A helical protein surface rich in charged and polar side chains poses a chemical problem: those groups are comfortable in water, and a binder that covers them must offer them other partners while also fitting the small nonpolar patches in between. Such a site is found on the target here, a centromere-binding protein ParB C-terminal domain-containing protein from Actinomycetes.

Target sequence: MTGHTPPQDVQHAAQRALSWIDEGKAGKGFTDTGRNRAKELAEGAEVPLEHIHKMRQYFARHTVDRDAEGFHHGENGYPTPGRVAWDAWGGDPGETWANREKFDDAD

Starting minibinder, 87 residues: LKLLKISKYTLVDSDSDDKDGTASEEFKYGNVTVNLVINKKKKYSFALVEVNGRRLVYQFPKTGDYTFARAKKQFNEAKDEISKKLQ

Folding the sequences together gives this model.
């Protein structure tokens, strides 16, 4: 089973999310899965293809959260619980990384 | 660009989260990826369509229930409009 190292910008997004989680900014719906994903990415641990596919599914399911006020830096209420969770899964860099064509096939 | 009916696509993945109420089915045909997303708790659904680095979130009209059977029908009804928006 081959693992993949997340790029540094993905690691940084997850690190930011962990800081926000420690500050109590995660929503009530934030899951243990999301917390564990943030730890995995923040450490720069090798990520199995299965988890990369789960990242794709996460970003697809939650893409509408980007439209809420406070999702983007500089907006009132930043960071929203949706932004905290988004960055826990690697944020915009994680979405870009997880959707690279090299991850389309099962190993 | 002309999107096909969802029946022409291959279902390549699915996922759900009971805590937040979201579920998704991911379909592929050639270079087109369609994610059908439903949220039973917040009562919305949409298609996320990606082609050659371009993407569109197309929100479906509200409905009485939120099932993948209905989302597939809504996608098929909207596919030509989605195709135009992606050009």
């Amino acid at each position: 089973m081959t693992g993949h190292t997340p790029p540094q910008d993905v690691q940084h997004a997850a690190q930011r999310a962990l800081s926000w989680i420690d500050e109590g900014k995660a929503g009530k719906g934030f899951t243990d899965t999301g917390r564990n994903r943030a730890k995995e990415l923040a450490e720069g641990a090798e990520v199995p293809l299965e988890h990369i596919h789960k990242m794709r599914q996460y970003f697809a399911r939650h893409t509408v959260d980007r439209d809420a006020e406070g999702f983007h830096h500089g907006e009132n209420g930043y960071p929203t619980p949706g932004r905290v969770a988004w960055d826990a899964w690697g944020g915009d860099p994680g979405e870009t990384w997880a959707n690279r064509e090299k991850f389309d096939d099962a190993d | 660009l002309k999107l096909l009916k969802i029946s022409k696509y291959t279902l390549v993945d699915s996922d759900s989260d009971d805590k937040d109420g979201t579920a998704s089915e991911e379909f592929k045909y050639g270079n087109v990826t369609v994610n059908l997303v439903i949220n039973k708790k917040k009562k919305y659904s949409f298609a996320l369509v990606e082609v050659n680095g371009r993407r569109l979130v197309y929100q479906f009209p509200k409905t009485g229930d939120y099932t993948f059977a209905r989302a597939k029908k809504q996608f098929n009804e909207a596919k030509d409009e989605i195709s135009k928006k992606l050009q």

All structures and changes in binding described here are computed predictions, unconfirmed by measurement.

The binder meets the site with five strands and a loop. Each step applies one or more swaps to the template, the best binder design so far.

## Step 1: Strands 2 and 3

Q: What does Ser24Leu/Val37Trp do?

A: It is predicted to weaken binding greatly, so the template stays. Binder Ser24 hydrogen-bonds to target Gln57, and both original residues lie against target Arg61. The variant has no reliable docking position. The missing hydroxyl or the bulky tryptophan could be responsible.

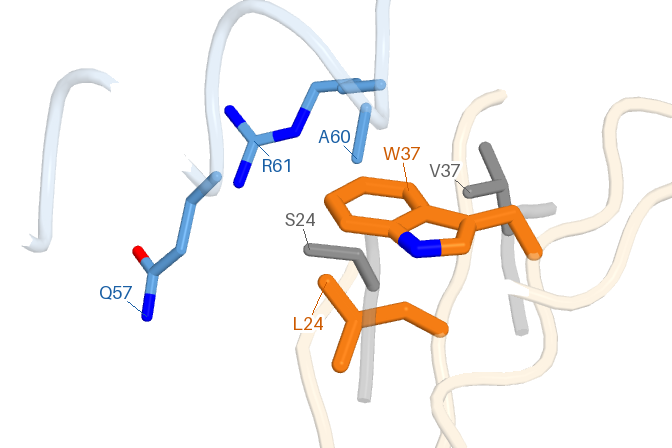
Ser24Leu/Val37Trp near target Gln57, Ala60 and Arg61, with old side chains gray, new ones orange and target residues blue. Here and below, any dashes link polar atoms that lie close in one sampled model; the text follows the consensus of the predictions, so the two can differ.

## Step 2: Position 11

Q: How does Leu11Phe, in strand 1, fare?

A: It ranks far worse and is dropped. Binder Leu11 has no lasting target contact, yet with phenylalanine the complex becomes uncertain. Contacts do not explain this result.

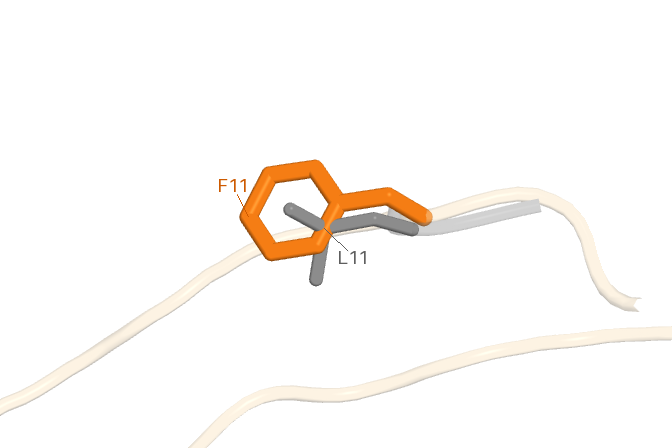
Leu11Phe overlaid on the template's pose, with no target residue close enough to draw.

## Step 3: A loop and two strands

Q: What follows from Lys19Phe/Asn35Ile/Leu48Glu?

A: The trio is expected to reduce affinity sharply and is discarded. In the template, Lys19 rests on target Gly29 and Thr31, while binder Asn35 and Leu48 cover target Ala60. The variant cannot be placed with confidence. Burying a glutamate beside alanine's methyl group is one plausible cost.

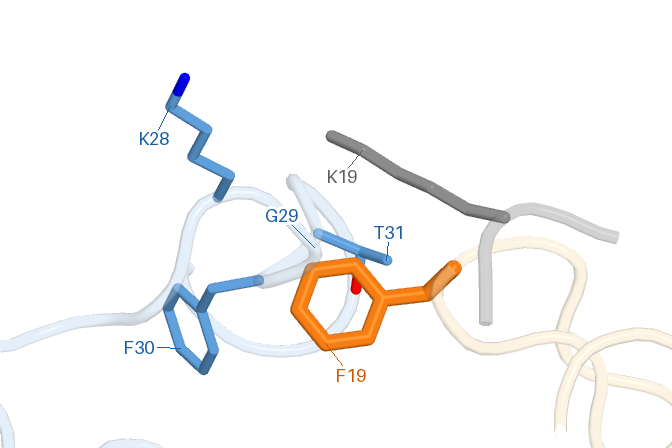
Lys19Phe overlaid on the template's pose, near target Gly29, Phe30 and Thr31.

## Step 4: Strands 3 and 5

Q: Where does Val37Ile/Arg55Phe/Val57Gln rank?

A: Far worse, leaving the template unchanged. Originally, binder Val37 meets target Arg61, binder Arg55 forms a salt bridge with target Glu95, and binder Val57 grazes target Thr63 and Val64. No dependable complex emerges afterward. Phenylalanine cannot replace the charge pair, which may contribute.

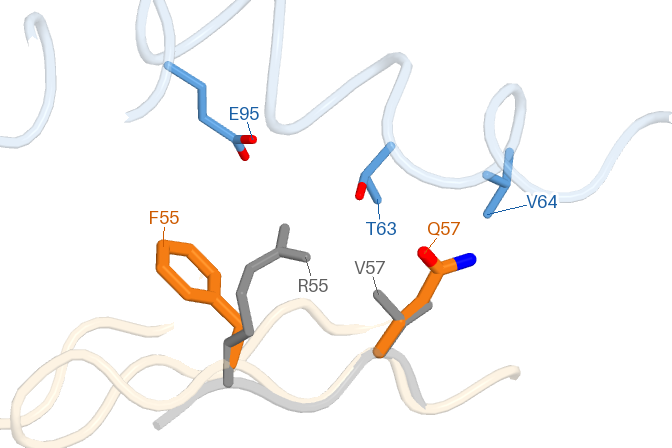
Arg55Phe/Val57Gln overlaid on the template's pose, with target Thr63, Val64 and Glu95.

## Step 5: Positions 35 and 66

Q: What does Asn35Thr/Tyr66Glu do?

A: It is predicted to strengthen binding and becomes the template. In strand 3, Thr35 touches target Ala60 more lightly than asparagine does, and binder loop position 66 has no steady contact either way. Elsewhere, binder Glu26 gains a hydrogen bond to target Gln57. The benefit may therefore be indirect, and neither swap can be credited alone.

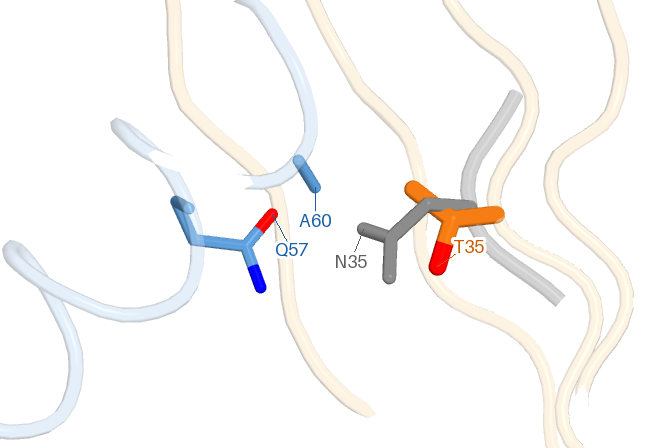
Asn35Thr beside target Gln57 and Ala60.

## Step 6: Position 23

Q: How does Ala23Trp, in strand 2, compare?

A: This variant is predicted to bind much more weakly and is set aside. Binder Ala23 only brushes target Arg61, and with tryptophan there is no convincing bound arrangement. The large ring may lack room.

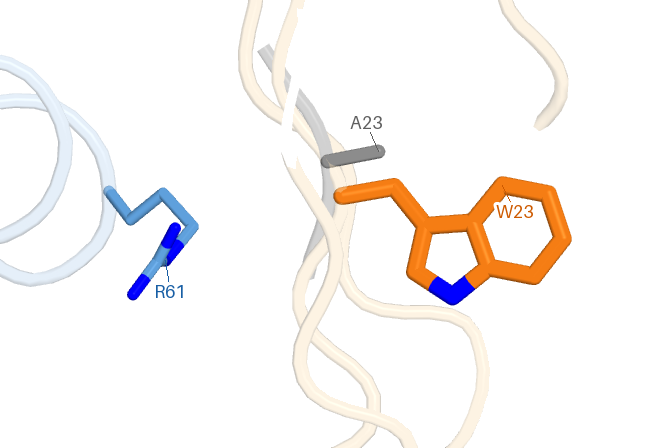
Ala23Trp beside target Arg61.

## Step 7: Strands 1 and 5

Q: What comes of Ser14Gly/Val57Leu?

A: The pair ranks far worse and is dropped. Binder Ser14 skims target Gln57, as binder Val57 does target Thr63 and Val64, but the variant's placement is unresolved. Such faint contacts explain little, though glycine might loosen the strand.

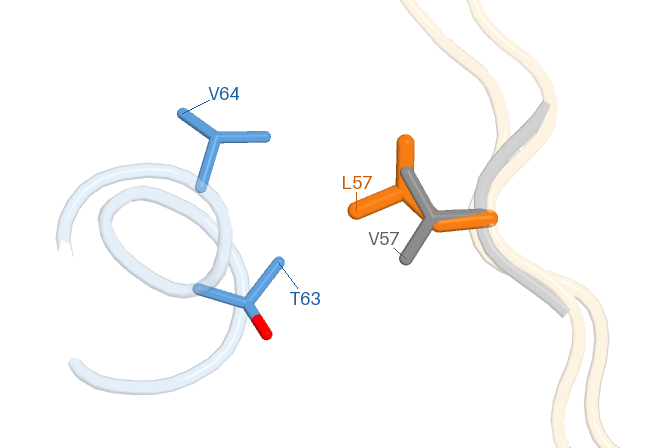
Val57Leu overlaid on the template's pose, near target Thr63 and Val64.

## Step 8: Positions 19, 28 and 38

Q: How does Lys19Asn/Lys28Arg/Ile38Thr fare?

A: It is predicted to boost binding greatly, and all three swaps enter the template. Loop residue Asn19 keeps lysine's contacts with target Gly29 and Thr31 and adds a hydrogen bond to the Gly29 backbone, a natural partner for an amide. Binder position 28 remains a positive charge near target Arg56, and binder position 38 still makes no steady contact. Binder Asp20 loses some packing against target His62 but keeps its hydrogen bond. The new backbone bond is a plausible cause, though it is not tested alone.

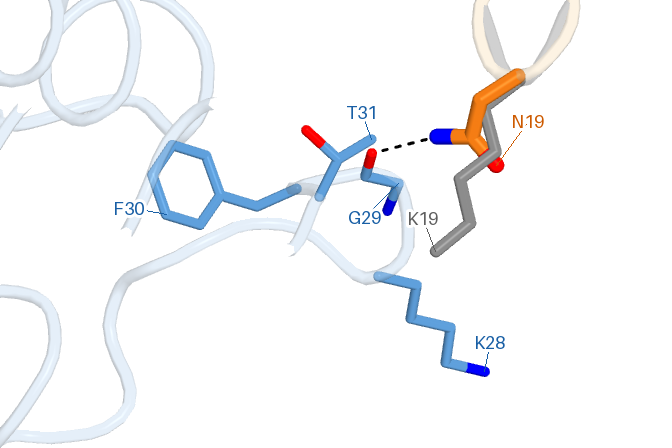
Lys19Asn with target Lys28, Gly29, Phe30 and Thr31.

## Step 9: Position 20

Q: What does the loop swap Asp20Ser do?

A: It is expected to reduce affinity substantially, so Asp20 stays. The aspartate hydrogen-bonds to target His62, whereas the serine variant has no trustworthy bound model. Shorter and uncharged, serine probably makes a poorer partner for the histidine.

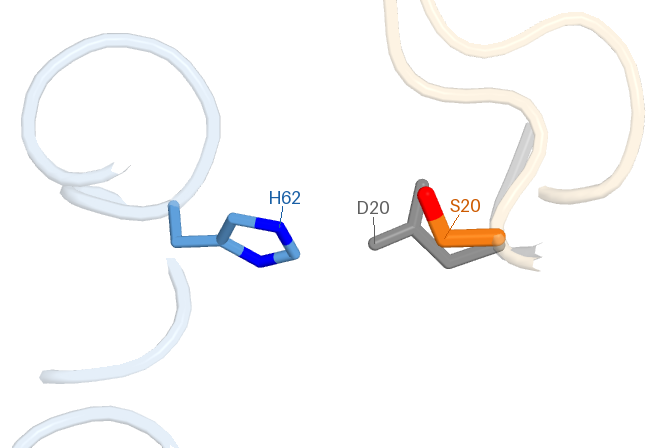
Asp20Ser overlaid on the template's pose, beside target His62.

## Step 10: Position 37

Q: Where does Val37Arg, in strand 3, rank?

A: It ranks far worse and is rejected. Valine sits against target Arg61, where another arginine would add bulk and like charge, and the docking becomes uncertain. Tryptophan and isoleucine here also appear in much poorer variants, albeit with other swaps, suggesting that space is limited.

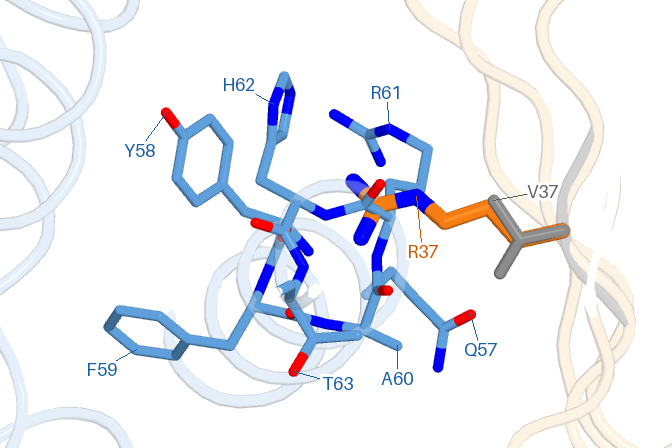
Val37Arg overlaid on the template's pose, with target residues Gln57 through Thr63.

## Step 11: Positions 16 and 19

Q: What follows from Ser16Asn/Asn19Asp?

A: The pair is predicted to diminish binding markedly and is not kept. Binder position 16, in strand 1, grazes target Arg61 before and after. Binder Asp19 still meets target Thr31 but loses both the packing and the hydrogen bond with target Gly29. Aspartate lacks asparagine's side-chain hydrogen-bond donor, which may matter here.

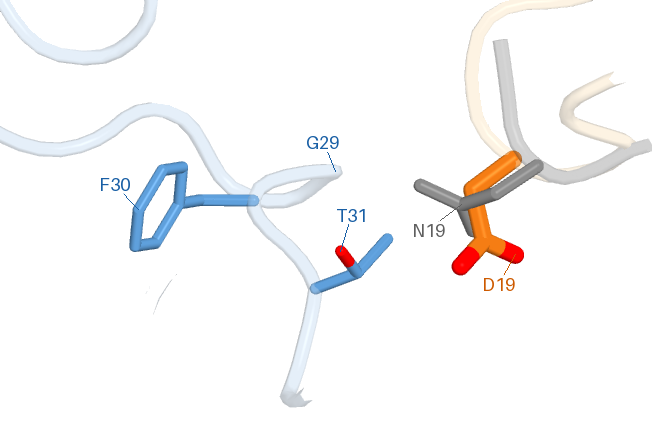
Asn19Asp near target Gly29, Phe30 and Thr31.

## Step 12: Position 15

Q: How does Asp15Gly, in strand 1, compare?

A: It is predicted to bind far more weakly, so the template stands. Binder Asp15 forms salt bridges with target Lys54 and Arg61 and leans on target Gln57, while glycine scarcely reaches Arg61. Binder Ser24 and Glu26 also lose their hydrogen bonds to Gln57, though binder Asp13 trades packing for one. The carboxylate at 15 seems both to pair with positive charges and to steady neighboring contacts.

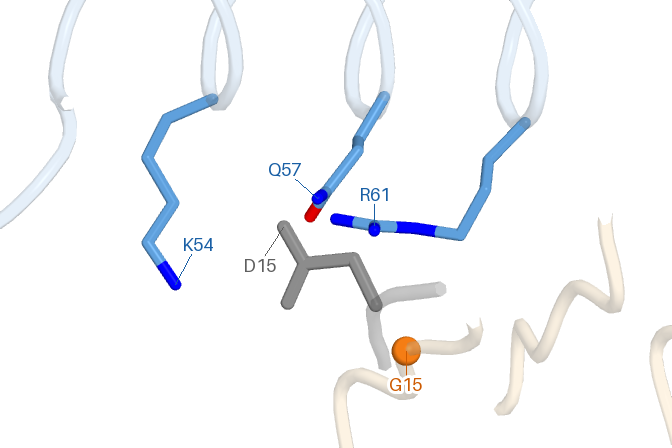
Asp15Gly with target Lys54, Gln57 and Arg61.

## Step 13: Positions 13, 19 and 23

Q: What comes of Asp13Glu/Asn19Gln/Ala23Ser?

A: It ranks far worse and is discarded. Binder position 13 goes from resting on target Gln57 to brushing it, and binder Ser24 and Glu26 lose their bonds to that glutamine. Binder Gln19 retains target Thr31 but loses Gly29, while binder position 23 still skims target Arg61. The longer side chains at 13 and 19 may put similar chemistry in a less useful place.

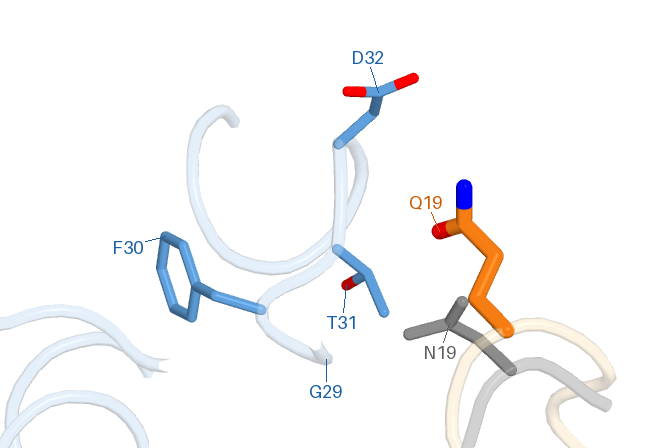
Asn19Gln near target Gly29, Phe30, Thr31 and Asp32.

## Step 14: Position 26

Q: What does Glu26Asp, in strand 2, do?

A: This swap is predicted to weaken binding greatly and is dropped. Glutamate hydrogen-bonds to target Gln57, which aspartate hardly touches. Binder Ser24 loses its bond to Gln57 too, while binder Asp13 switches from packing to hydrogen bonding there. Since the charge is unchanged, reach is the likely issue.

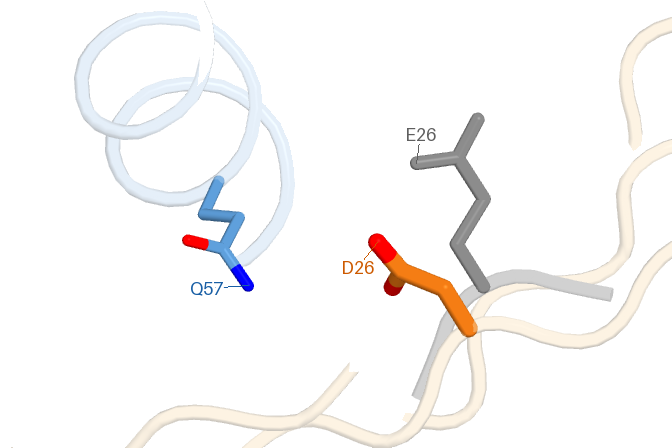
Glu26Asp beside target Gln57.

## Step 15: Position 50

Q: What does Glu50Asp, in strand 4, do?

A: It is expected to enhance affinity and joins the template. Neither side chain holds a steady contact with the target, so the contacts leave this gain unexplained.

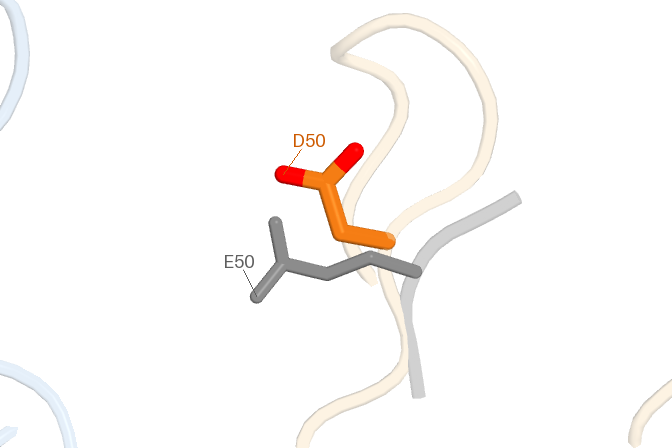
Glu50Asp, with no target residue close enough to draw.

## Step 16: Position 24

Q: How does Ser24Ala, in strand 2, fare?

A: It is predicted to diminish binding sharply, so serine stays. Alanine still lies against target Arg61 but cannot hydrogen-bond to target Gln57. Binder Glu26 also loses its Gln57 bond, and binder Asp15 its salt bridge to target Lys54. Binder Asp13 trades packing for a bond to Gln57, and binder Val57 settles on target Thr63, without making up the loss. The hydroxyl, also removed in step 1, appears to support a wider polar network.

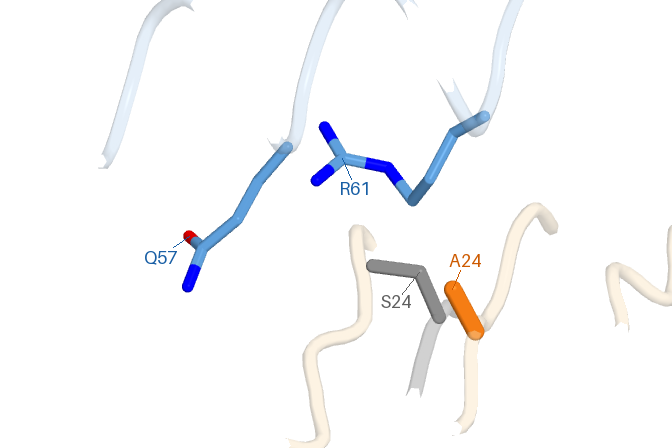
Ser24Ala with target Gln57 and Arg61.

## Step 17: Strands 1 and 4

Q: Where does Asp15Pro/Ser16Tyr/Phe46Leu rank?

A: Far worse, and the template is retained. There, Asp15 pairs with target Lys54 and Arg61, binder Ser16 grazes Arg61, and binder Phe46 covers target Thr63 and Val64. The variant yields no reliable complex. Proline removes the charge and may distort the strand, but the other swaps could also contribute.

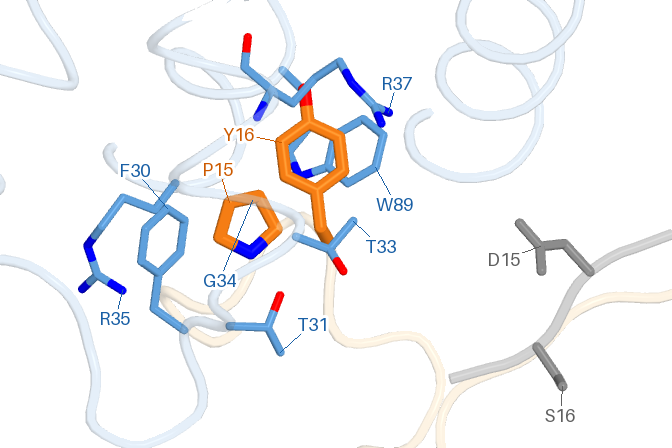
Asp15Pro/Ser16Tyr overlaid on the template's pose, with target residues including Phe30, Arg35, Arg37 and Trp89.

## What this target wants

The best design carries Lys19Asn/Lys28Arg/Asn35Thr/Ile38Thr/Glu50Asp/Tyr66Glu, from steps 5, 8 and 15. It ranks far better than the start, and its interface is predicted with confidence.

Final sequence: LKLLKISKYTLVDSDSDDNDGTASEEFRYGNVTVTLVTNKKKKYSFALVDVNGRRLVYQFPKTGDETFARAKKQFNEAKDEISKKLQ

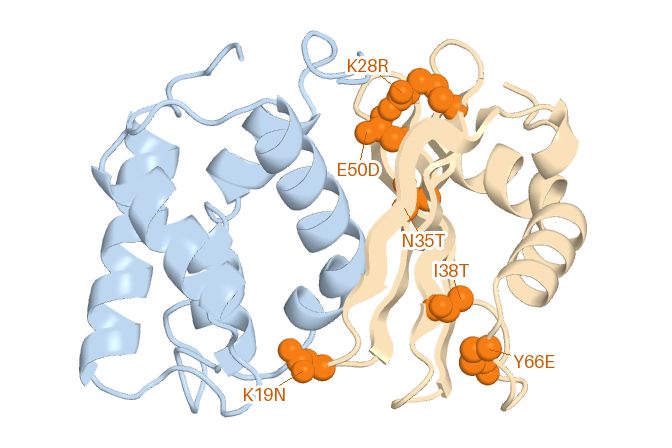
The final complex, with the target pale blue, the binder pale orange and side chains that differ from the start as orange spheres.

The predictions favor precisely placed polar groups: an aspartate at binder position 15 for target Lys54 and Arg61, an aspartate at 20 for target His62, and a serine at 24 and a glutamate at 26 for target Gln57. Single swaps support each of these. Binder Asp13 adds packing on Gln57, and binder Thr22 a hydrogen bond to Arg61. Binder Arg55 pairs with target Glu95, and binder Arg28 with target Asp104, despite remaining near target Arg56. Asparagine appears preferred at binder position 19, although it is only tested in combinations and its backbone bond is not among the final model's main contacts.

For packing, the favored design has a compact valine at 37 against target Arg61, Thr35 and Leu48 over target Ala60, and the aromatic Tyr44 and Phe46 on the patch formed by target Thr63 and Val64.

The predictions disfavor extra bulk at binder positions 23 and 37, added positive charge beside target Arg61, and shortening or removing the polar side chains that reach target Gln57, Arg61 and His62.